A tryptophan on a β-strand offers its broad indole ring to the antibody Fv studied here. It belongs to the target, a peptide methionine sulfoxide reductase from Actinomycetes. All structures and binding effects described below are computed predictions, and none has been measured.

Target sequence: MTDPVAPEPAPGAGDEADADAVGADDLARLVDRVPPGWTEVAYGGRTWGLSRTDRAEGRTTTLWAEELGGLGFVSANVWRTSGGEVLRPCEMPAETVLDLLRGWTPHEDGQGDH

Starting Fv: VH: QVQLVQSGAEVKKPGASVKVSCKASGYLFGFFAINWMRQAPGQGLEWMGWIYPEDGETTYADKFQGRVTFTLDTSISTAYMELSRLRSDDTAVYYCARSLAPDMPGVLYKWGQGTLVTVSS VL: DVVMTQSPLSLPVTLGQPASISCRSSQSLLDSNGKNQLHWYLQKPGQSPQLLIYLASSRFWGVPDRFSGSGSGTDFTLKISRVEAEDVGVYYCMQSLETPPTFGQGTKLEIK

Predicted starting complex, target first:
């Protein structure tokens, strides 16, 4: 599925959620910790390839994750708007994307030396 | 899981064309470049070009420019490579491969099983 | 086109012994981000190639840790610390810095 062009959310969508602006900052924080490009990560006891591609001078971020050797995948765009970051999942629930963004872990030194 | 399944072997005469299909499954087809390579019998690998399914943008190796065309049918997640004006030295196994990541189109992650094209009179 | 030169082209190895394959490029493969655009593939007999190492030293998922890649610029090495029977096949290096991407000639690893 290709990346759709999504409209900016309505201006009032996050205003009454100023305490939930901590939640909007939570999305920004979750996206920011994803390394640019492709990285092998751990998630749900399995290895995933996690990809971040920034577009439009940083106004859009495309996230893709796929379970290596398995069937799982996660796909979404994140739009940076004047009102904050907006998550646009690609044909999946937003919580599926957020669960991955919260739960993936890096290898400690890139080789899993434990 | 990611799979690329190619069409069956072909026998062609010099001057003909061949069209090899590469059906993708297990991922979002439009998101990754599809590369095409070939390998003549007993020889090494040779890159022919790539296509991005999202916008159909192609890059062809100069050696094949003017003889090769990459196309897509996104409704069935399938890429095609057509090579025209075949010569006996086009006899080879032809491979498609999906790139590892959208911004690494030249890193070849999953390869199809290969399609033998034999060009003989 | 960037010329990729592998050595040796034929590599007979005793099981359990180390193996080393050299790959030299006709120009530097270091990109503007400090990454070497050099990748290693194994083609086992009768199979399609498979990715082993990307960006010179990153081991792809599922590849045993007895495989390692090193080098920078024009000189690169693939090492196998202890060769196993399943390692038989033809090893290719490939550059992706310049279009067209180009492969080395291949190194055929055999158990003797």
């Amino acid at each position: 599925m290709t990346d759709p062009v999504a409209p900016e959310p309505a201006p009032g969508a996050g205003d009454e959620a100023d305490a939930d602006a901590v939640g909007a900052d939570d999305l920004a924080r979750l996206v920011d910790r994803v390394p640019p490009g492709w990285t092998e990560v751990a998630y749900g006891g399995r290895t995933w390839g996690l990809s971040r591609t920034d577009r439009a001078e940083g106004r859009t971020t495309t996230l893709w994750a796929e379970e290596l050797g398995g069937l799982g995948f996660v796909s979404a765009n994140v739009w940076r708007t004047s009102g904050g970051e907006v998550l646009r999942p690609c044909e999946m629930p937003a919580e599926t994307v957020l669960d991955l963004l919260r739960g993936w872990t890096p290898h400690e030194d890139g080789q899993g030396d434990h | 899981q990611v799979q690329l399944v190619q069409s069956g072997a072909e026998v062609k005469k010099p001057g003909a064309s061949v069209k090899v299909s590469c059906k993708a499954s297990g991922y979002l087809f439009g998101f990754f470049a599809i590369n095409w390579m070939r390998q003549a019998p007993g020889q090494g690998l040779e890159w022919m070009g790539w296509i991005y399914p999202e916008d159909g943008e192609t890059t062809y190796a100069d050696k094949f420019q003017g003889r090769v065309t990459f196309t897509l049918d996104t409704s069935i997640s399938t890429a095609y490579m057509e090579l025209s004006r075949l010569r006996s030295d086009d006899t080879a196994v032809y491979y498609c491969a999906r790139s590892l990541a959208p911004d690494m189109p030249g890193v070849l992650y999953k390869w199809g099983q290969g399609t033998l094209v034999t060009v003989s009179s | 086109d960037v010329v990729m030169t592998q050595s040796p082209l034929s590599l007979p190895v005793t099981l359990g012994q180390p193996a080393s394959i050299s790959c030299r490029s006709s120009q530097s493969l270091l990109d503007s981000n400090g990454k070497n655009q050099l990748h290693w593939y194994l083609q086992k007999p009768g199979q399609s190639p498979q990715l082993l190492i990307y960006l010179a030293s990153s081991r792809f998922w599922g590849v045993p840790d007895r495989f390692s890649g090193s080098g920078s610029g024009t000189d690169f090495t693939l090492k196998i610390s202890r060769v196993e029977a399943e390692d038989v096949g033809v090893y290719y290096c490939m550059q992706s810095l310049e279009t067209p991407p180009t492969f080395g000639q291949g190194t055929k690893l055999e158990i003797k």

HC and LC mark the binder's heavy and light chains, and unprefixed residues are the target's. Numbering runs sequentially along each chain, without an antibody scheme.

At the start, HC L100, HC A101, HC M104 and LC Y54 surround that tryptophan, W38. CDR-H1 lies against W64, HC R98 forms a salt bridge with E66, and LC W61 rests on T47, L68 and G69.

## Round 1

HC A101→G, in CDR-H3, scores above the starting design and is carried forward. Alanine lay against W38, whereas glycine only grazes W38 and S51. The pose shifts: HC P102 meets S51 and HC D103 hydrogen-bonds to the W38 backbone, while LC W61 loses its backbone hydrogen bond to E40. Removing the methyl group may give the loop room or flexibility to settle.

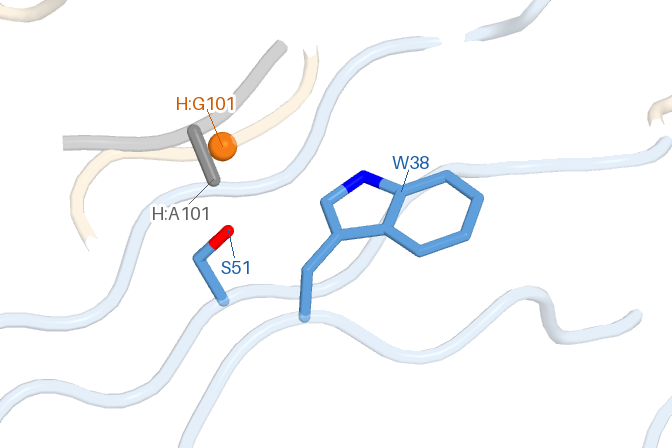
HC A101→G is shown near W38 and S51, with the old side chain gray, the new orange and target residues blue. Dashes in these pictures mark polar contacts in a single prediction; the text counts only contacts that most of the models share.

## Round 2

The framework edit LC Y54→I ranks far lower than the best design so far. Isoleucine still contacts W38, but the pose moves and HC P102 trades S51 for W64. A branched aliphatic group probably cannot reproduce the fit of tyrosine's flat ring.

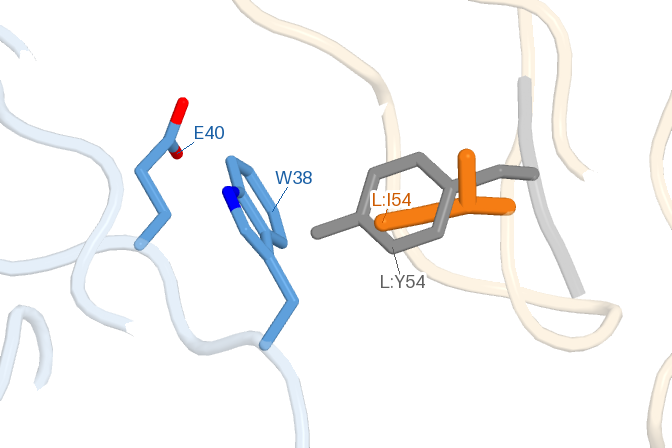
LC Y54→I is shown beside W38 and E40.

## Round 3

HC L100→H / LC R59→S / LC F60→L is predicted to weaken binding greatly. Previously, HC L100 and LC F60 both touched W38, the latter also L68, while LC R59 skimmed the target. The variant cannot be placed reliably, so a disrupted nonpolar rim around W38 is only a possible explanation.

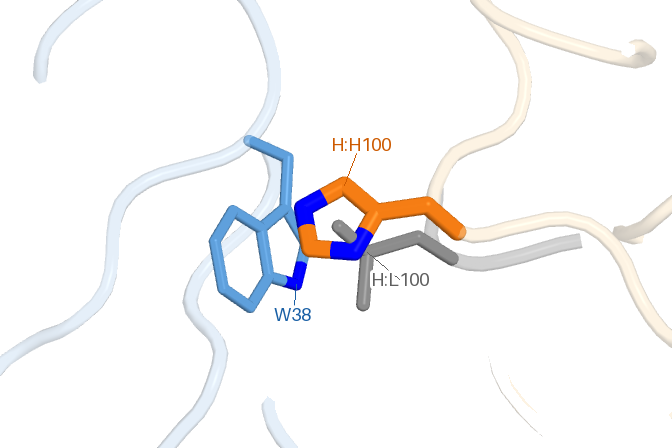
HC L100→H appears by W38, with the variant laid onto the earlier pose.

## Round 4

HC G101→F scores far below the best design so far. Glycine brushed W38 and S51, and phenylalanine yields no dependable pose. Together with the alanine result, this suggests little room for a side chain.

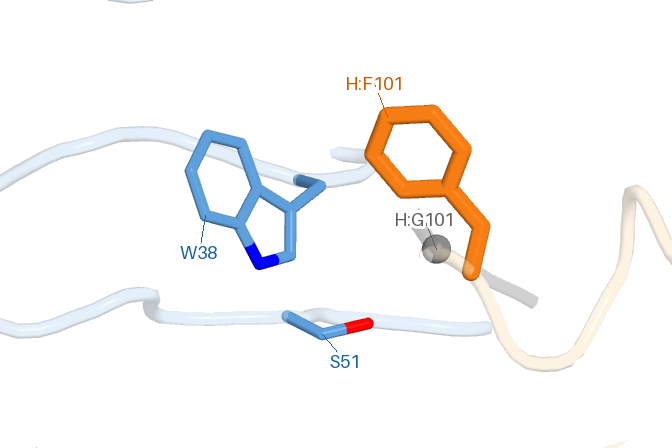
HC G101→F is drawn with W38 and S51.

## Round 5

With HC L100→D / LC R59→G / LC W61→F, the design ranks far lower. No trustworthy pose emerges. Aspartate puts a charge where leucine met W38, and phenylalanine offers less surface than tryptophan did to T47, L68 and G69. Either could be costly, but neither is separated from the loss of the lightly engaged arginine.

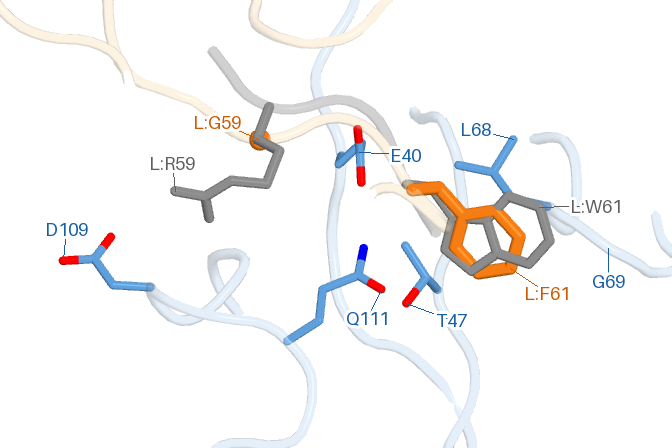
LC W61→F / LC R59→G is shown with E40, T47, L68, G69, D109 and Q111.

## Round 6

Binding is predicted to weaken with HC F31→L / LC F60→Q. HC L31 keeps the contacts with T62 and W64, whereas LC Q60 gives up W38 and L68 for a glancing touch on E40. The polar glutamine is thus the likelier cause.

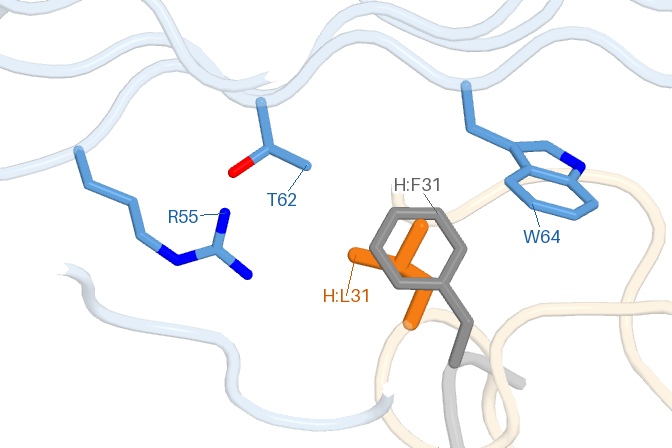
HC F31→L is shown near R55, T62 and W64.

## Round 7

HC Y27→I / HC L28→F ranks about level with the best design so far and is not kept. HC position 27 remains marginal, and HC F28 lies on W64 as leucine did. In a shifted pose, HC Y109 gains L68 while LC F60 loses W38, changes that may offset each other.

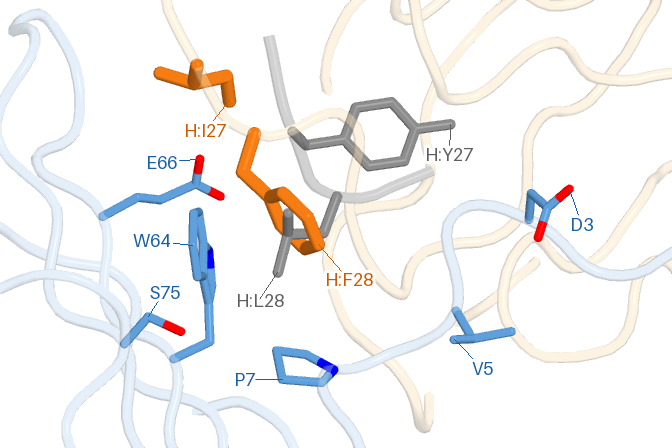
HC Y27→I / HC L28→F appears among target residues including W64, E66 and S75.

## Round 8

HC Y52→I / LC N36→S leaves predicted binding essentially unchanged and is dropped. Neither position holds a steady contact with the target before or after, consistent with the neutral result.

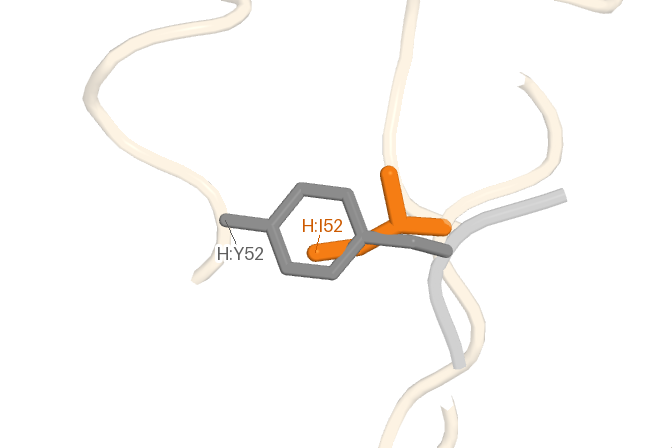
HC Y52→I is shown with no target residue close enough to draw.

## Round 9

HC L28→P / HC G30→A / LC S58→N ranks higher, and all three edits are carried forward. HC P28 retains W64, HC position 30 stays off the target, and LC position 58 moves its faint contact from Q111 to D109. As the pose shifts, LC R59 settles against G110 and hydrogen-bonds to its backbone. Proline may stiffen CDR-H1, but no edit can be credited alone.

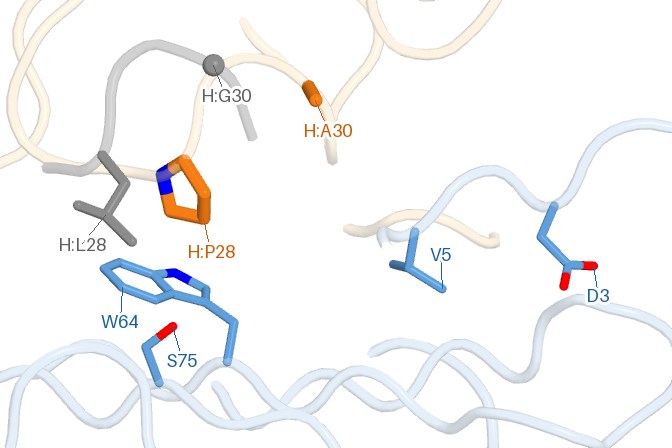
HC L28→P / HC G30→A is drawn with D3, V5, W64 and S75.

## Round 10

Alone, HC Y52→I scores on a par with the best design so far and is not retained. Again neither side chain engages the target, so this CDR-H2 ring appears dispensable.

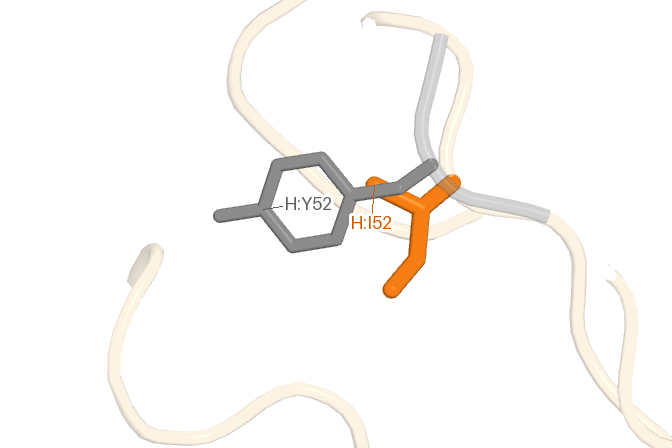
HC Y52→I appears without any nearby target residue.

## Round 11

HC P28→L / HC L100→N is predicted to weaken binding sharply. HC position 28 moves from W64 to F73, while HC N100 preserves both packing and a backbone hydrogen bond with W38. The altered pose adds LC contacts with E40 but separates HC Y27 from W64 and HC F31 from T62, and breaks the salt bridge from HC E54 to R55. Asparagine may suit the indole poorly, though losing proline could also contribute.

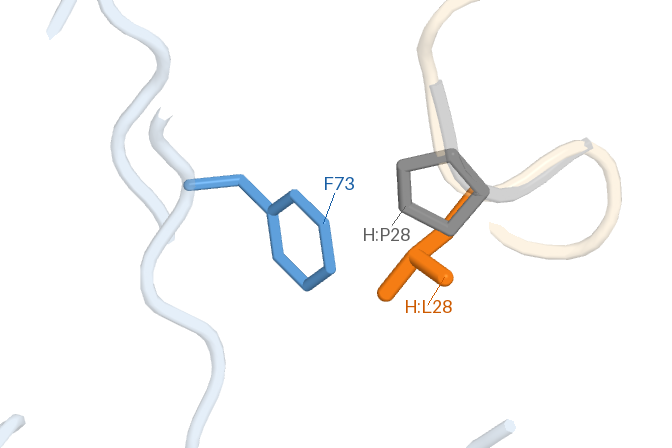
HC P28→L is shown by F73, with the old binder laid onto the new pose.

## Round 12

HC D103→S / LC R59→K ranks far lower. Serine keeps the hydrogen bond to the W38 backbone but loses aspartate's contact with G37. Lysine preserves arginine's charge yet leaves G110, merely skimming E40 and Q111, and LC F60 comes off W38. Side-chain shape seems to matter at one or both positions.

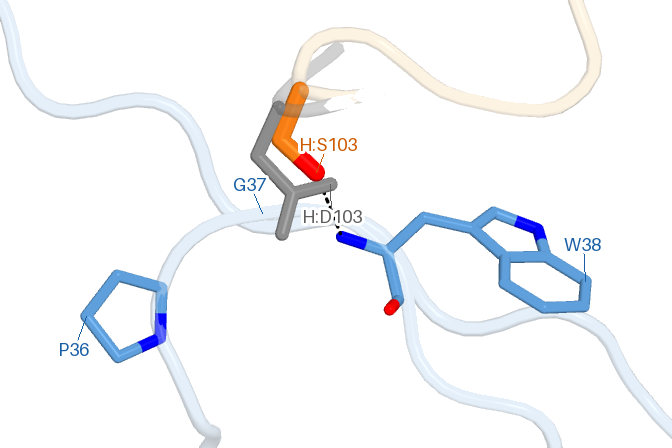
HC D103→S is shown beside P36, G37 and W38.

## Round 13

The combination HC P28→L / HC Y109→F / LC Y54→F scores far below the best design so far. Its placement is uncertain. Beforehand, HC P28 touched W64, HC Y109 grazed E66 and L68, and LC Y54 lay on W38 while hydrogen-bonding to E40. Phenylalanine lacks the hydroxyl for that bond, a plausible cost that this round does not isolate.

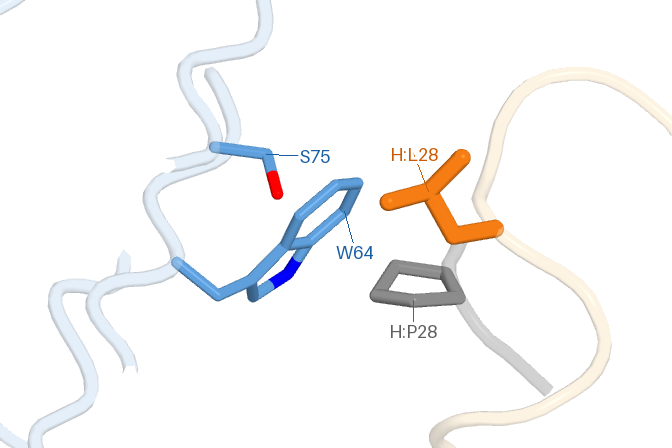
HC P28→L is drawn with W64 and S75.

## Round 14

HC P28→I / HC P102→L ranks lower. HC I28 adds F73 to W64, and HC L102 spreads from S51 onto T53, T62 and W64, with a backbone hydrogen bond to S51. However, in the shifted pose HC L100 and HC D103 lose their hydrogen bonds to W38, and HC D103 leaves G37. The broader contact apparently fails to compensate.

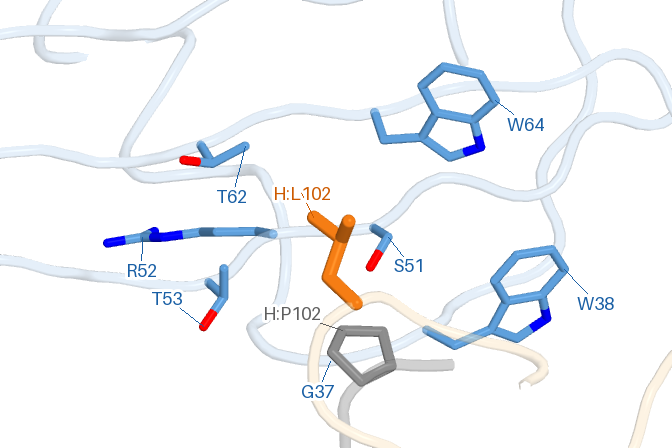
HC P102→L appears among target residues including W38, S51, T53, T62 and W64.

## Round 15

HC F29→L / HC F31→L is predicted to strengthen binding, and both edits are kept. HC position 29 makes no steady target contact either way. HC L31 reaches T62 and W64, where phenylalanine by now met only T62, and HC F32 gains S51. HC L100 loses its hydrogen bond to W38, and LC R59 leaves G110. CDR-H1 may fit the strands more snugly, although HC F31→L also featured in round 6, so its effect alone is unknown.

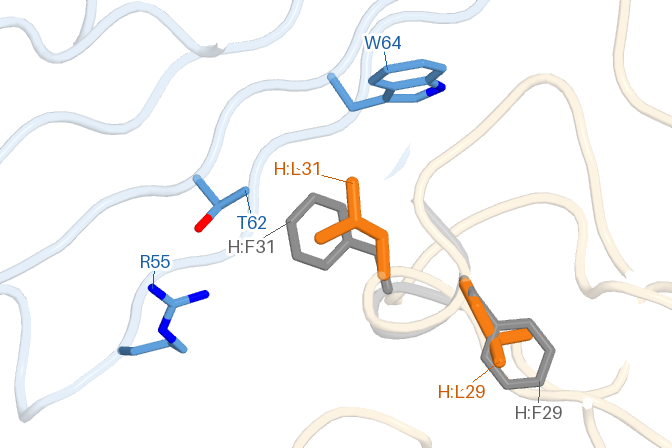
HC F29→L / HC F31→L is shown with R55, T62 and W64.

## Round 16

HC G101→L scores far below the best design so far. Leucine presses on G37 and W38, where glycine only brushed W38. The binder shifts, gaining hydrogen bonds to G70 and E66 but losing the packing of HC L31 on T62, HC F32 on S51 and HC E54 on R55. Added bulk probably levers it out of position.

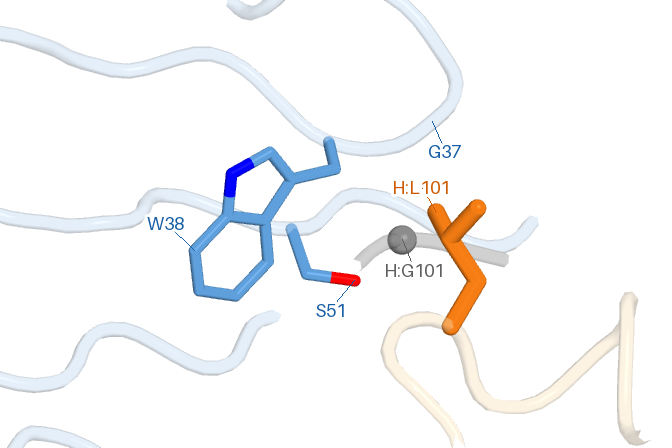
HC G101→L is drawn beside G37, W38 and S51.

## Round 17

HC E54→M / HC M104→P ranks far lower. HC M54 still touches R55 but, being neutral, forms no salt bridge. HC P104 loses methionine's contact with W38, HC D103 releases G37 and the W38 backbone, and HC F32 leaves S51. Lost charge pairing and a distorted CDR-H3 could both contribute.

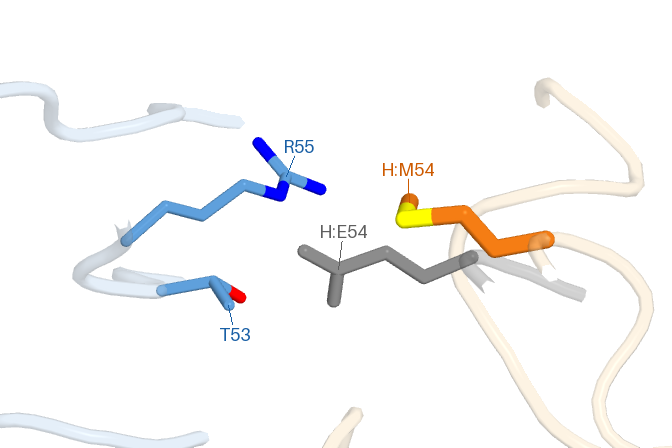
HC E54→M is shown near T53 and R55.

## The resulting design

The best design overall comes from round 15 and ranks far higher than the start. It carries HC L28→P / HC F29→L / HC G30→A / HC F31→L / HC A101→G / LC S58→N, and its interface is modelled with confidence.

Final Fv: VH: QVQLVQSGAEVKKPGASVKVSCKASGYPLALFAINWMRQAPGQGLEWMGWIYPEDGETTYADKFQGRVTFTLDTSISTAYMELSRLRSDDTAVYYCARSLGPDMPGVLYKWGQGTLVTVSS VL: DVVMTQSPLSLPVTLGQPASISCRSSQSLLDSNGKNQLHWYLQKPGQSPQLLIYLASNRFWGVPDRFSGSGSGTDFTLKISRVEAEDVGVYYCMQSLETPPTFGQGTKLEIK

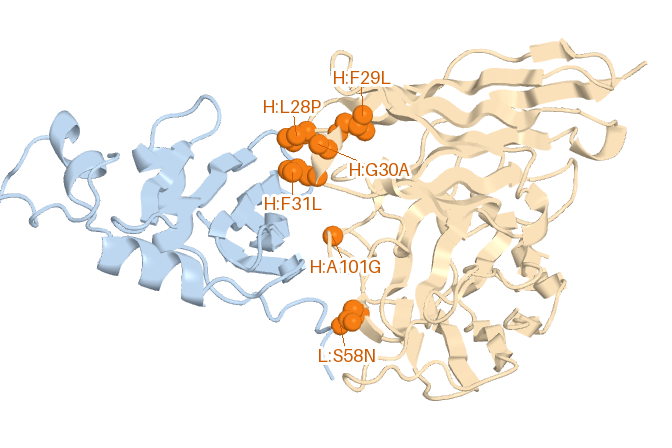
The whole complex shows the target in pale blue, the binder in pale orange and side chains changed from the start as orange spheres.

The predictions favor nonpolar cover for both target tryptophans. W38 takes HC L100, HC M104 and the aromatic LC Y54, which also hydrogen-bonds to E40. W64 takes HC Y27, HC P28, HC L31 and HC F32, while the large ring of LC W61 covers T47, L68 and G69. Polar partners complete the site: acidic HC E54 for R55, basic HC R98 for E66 (never varied), and HC D103 for the W38 backbone.

The clearest preferences, from single edits, are glycine at HC 101 over alanine, leucine or phenylalanine, and tyrosine at LC 54 over isoleucine. Combined edits argue more tentatively against polar residues at HC 100 or LC 60, against neutralizing HC E54, and against replacing HC P28, HC P102, HC D103 or HC M104. Overall, the predictions favor keeping CDR-H3 seated at W38 over enlarging its side chains for extra contact.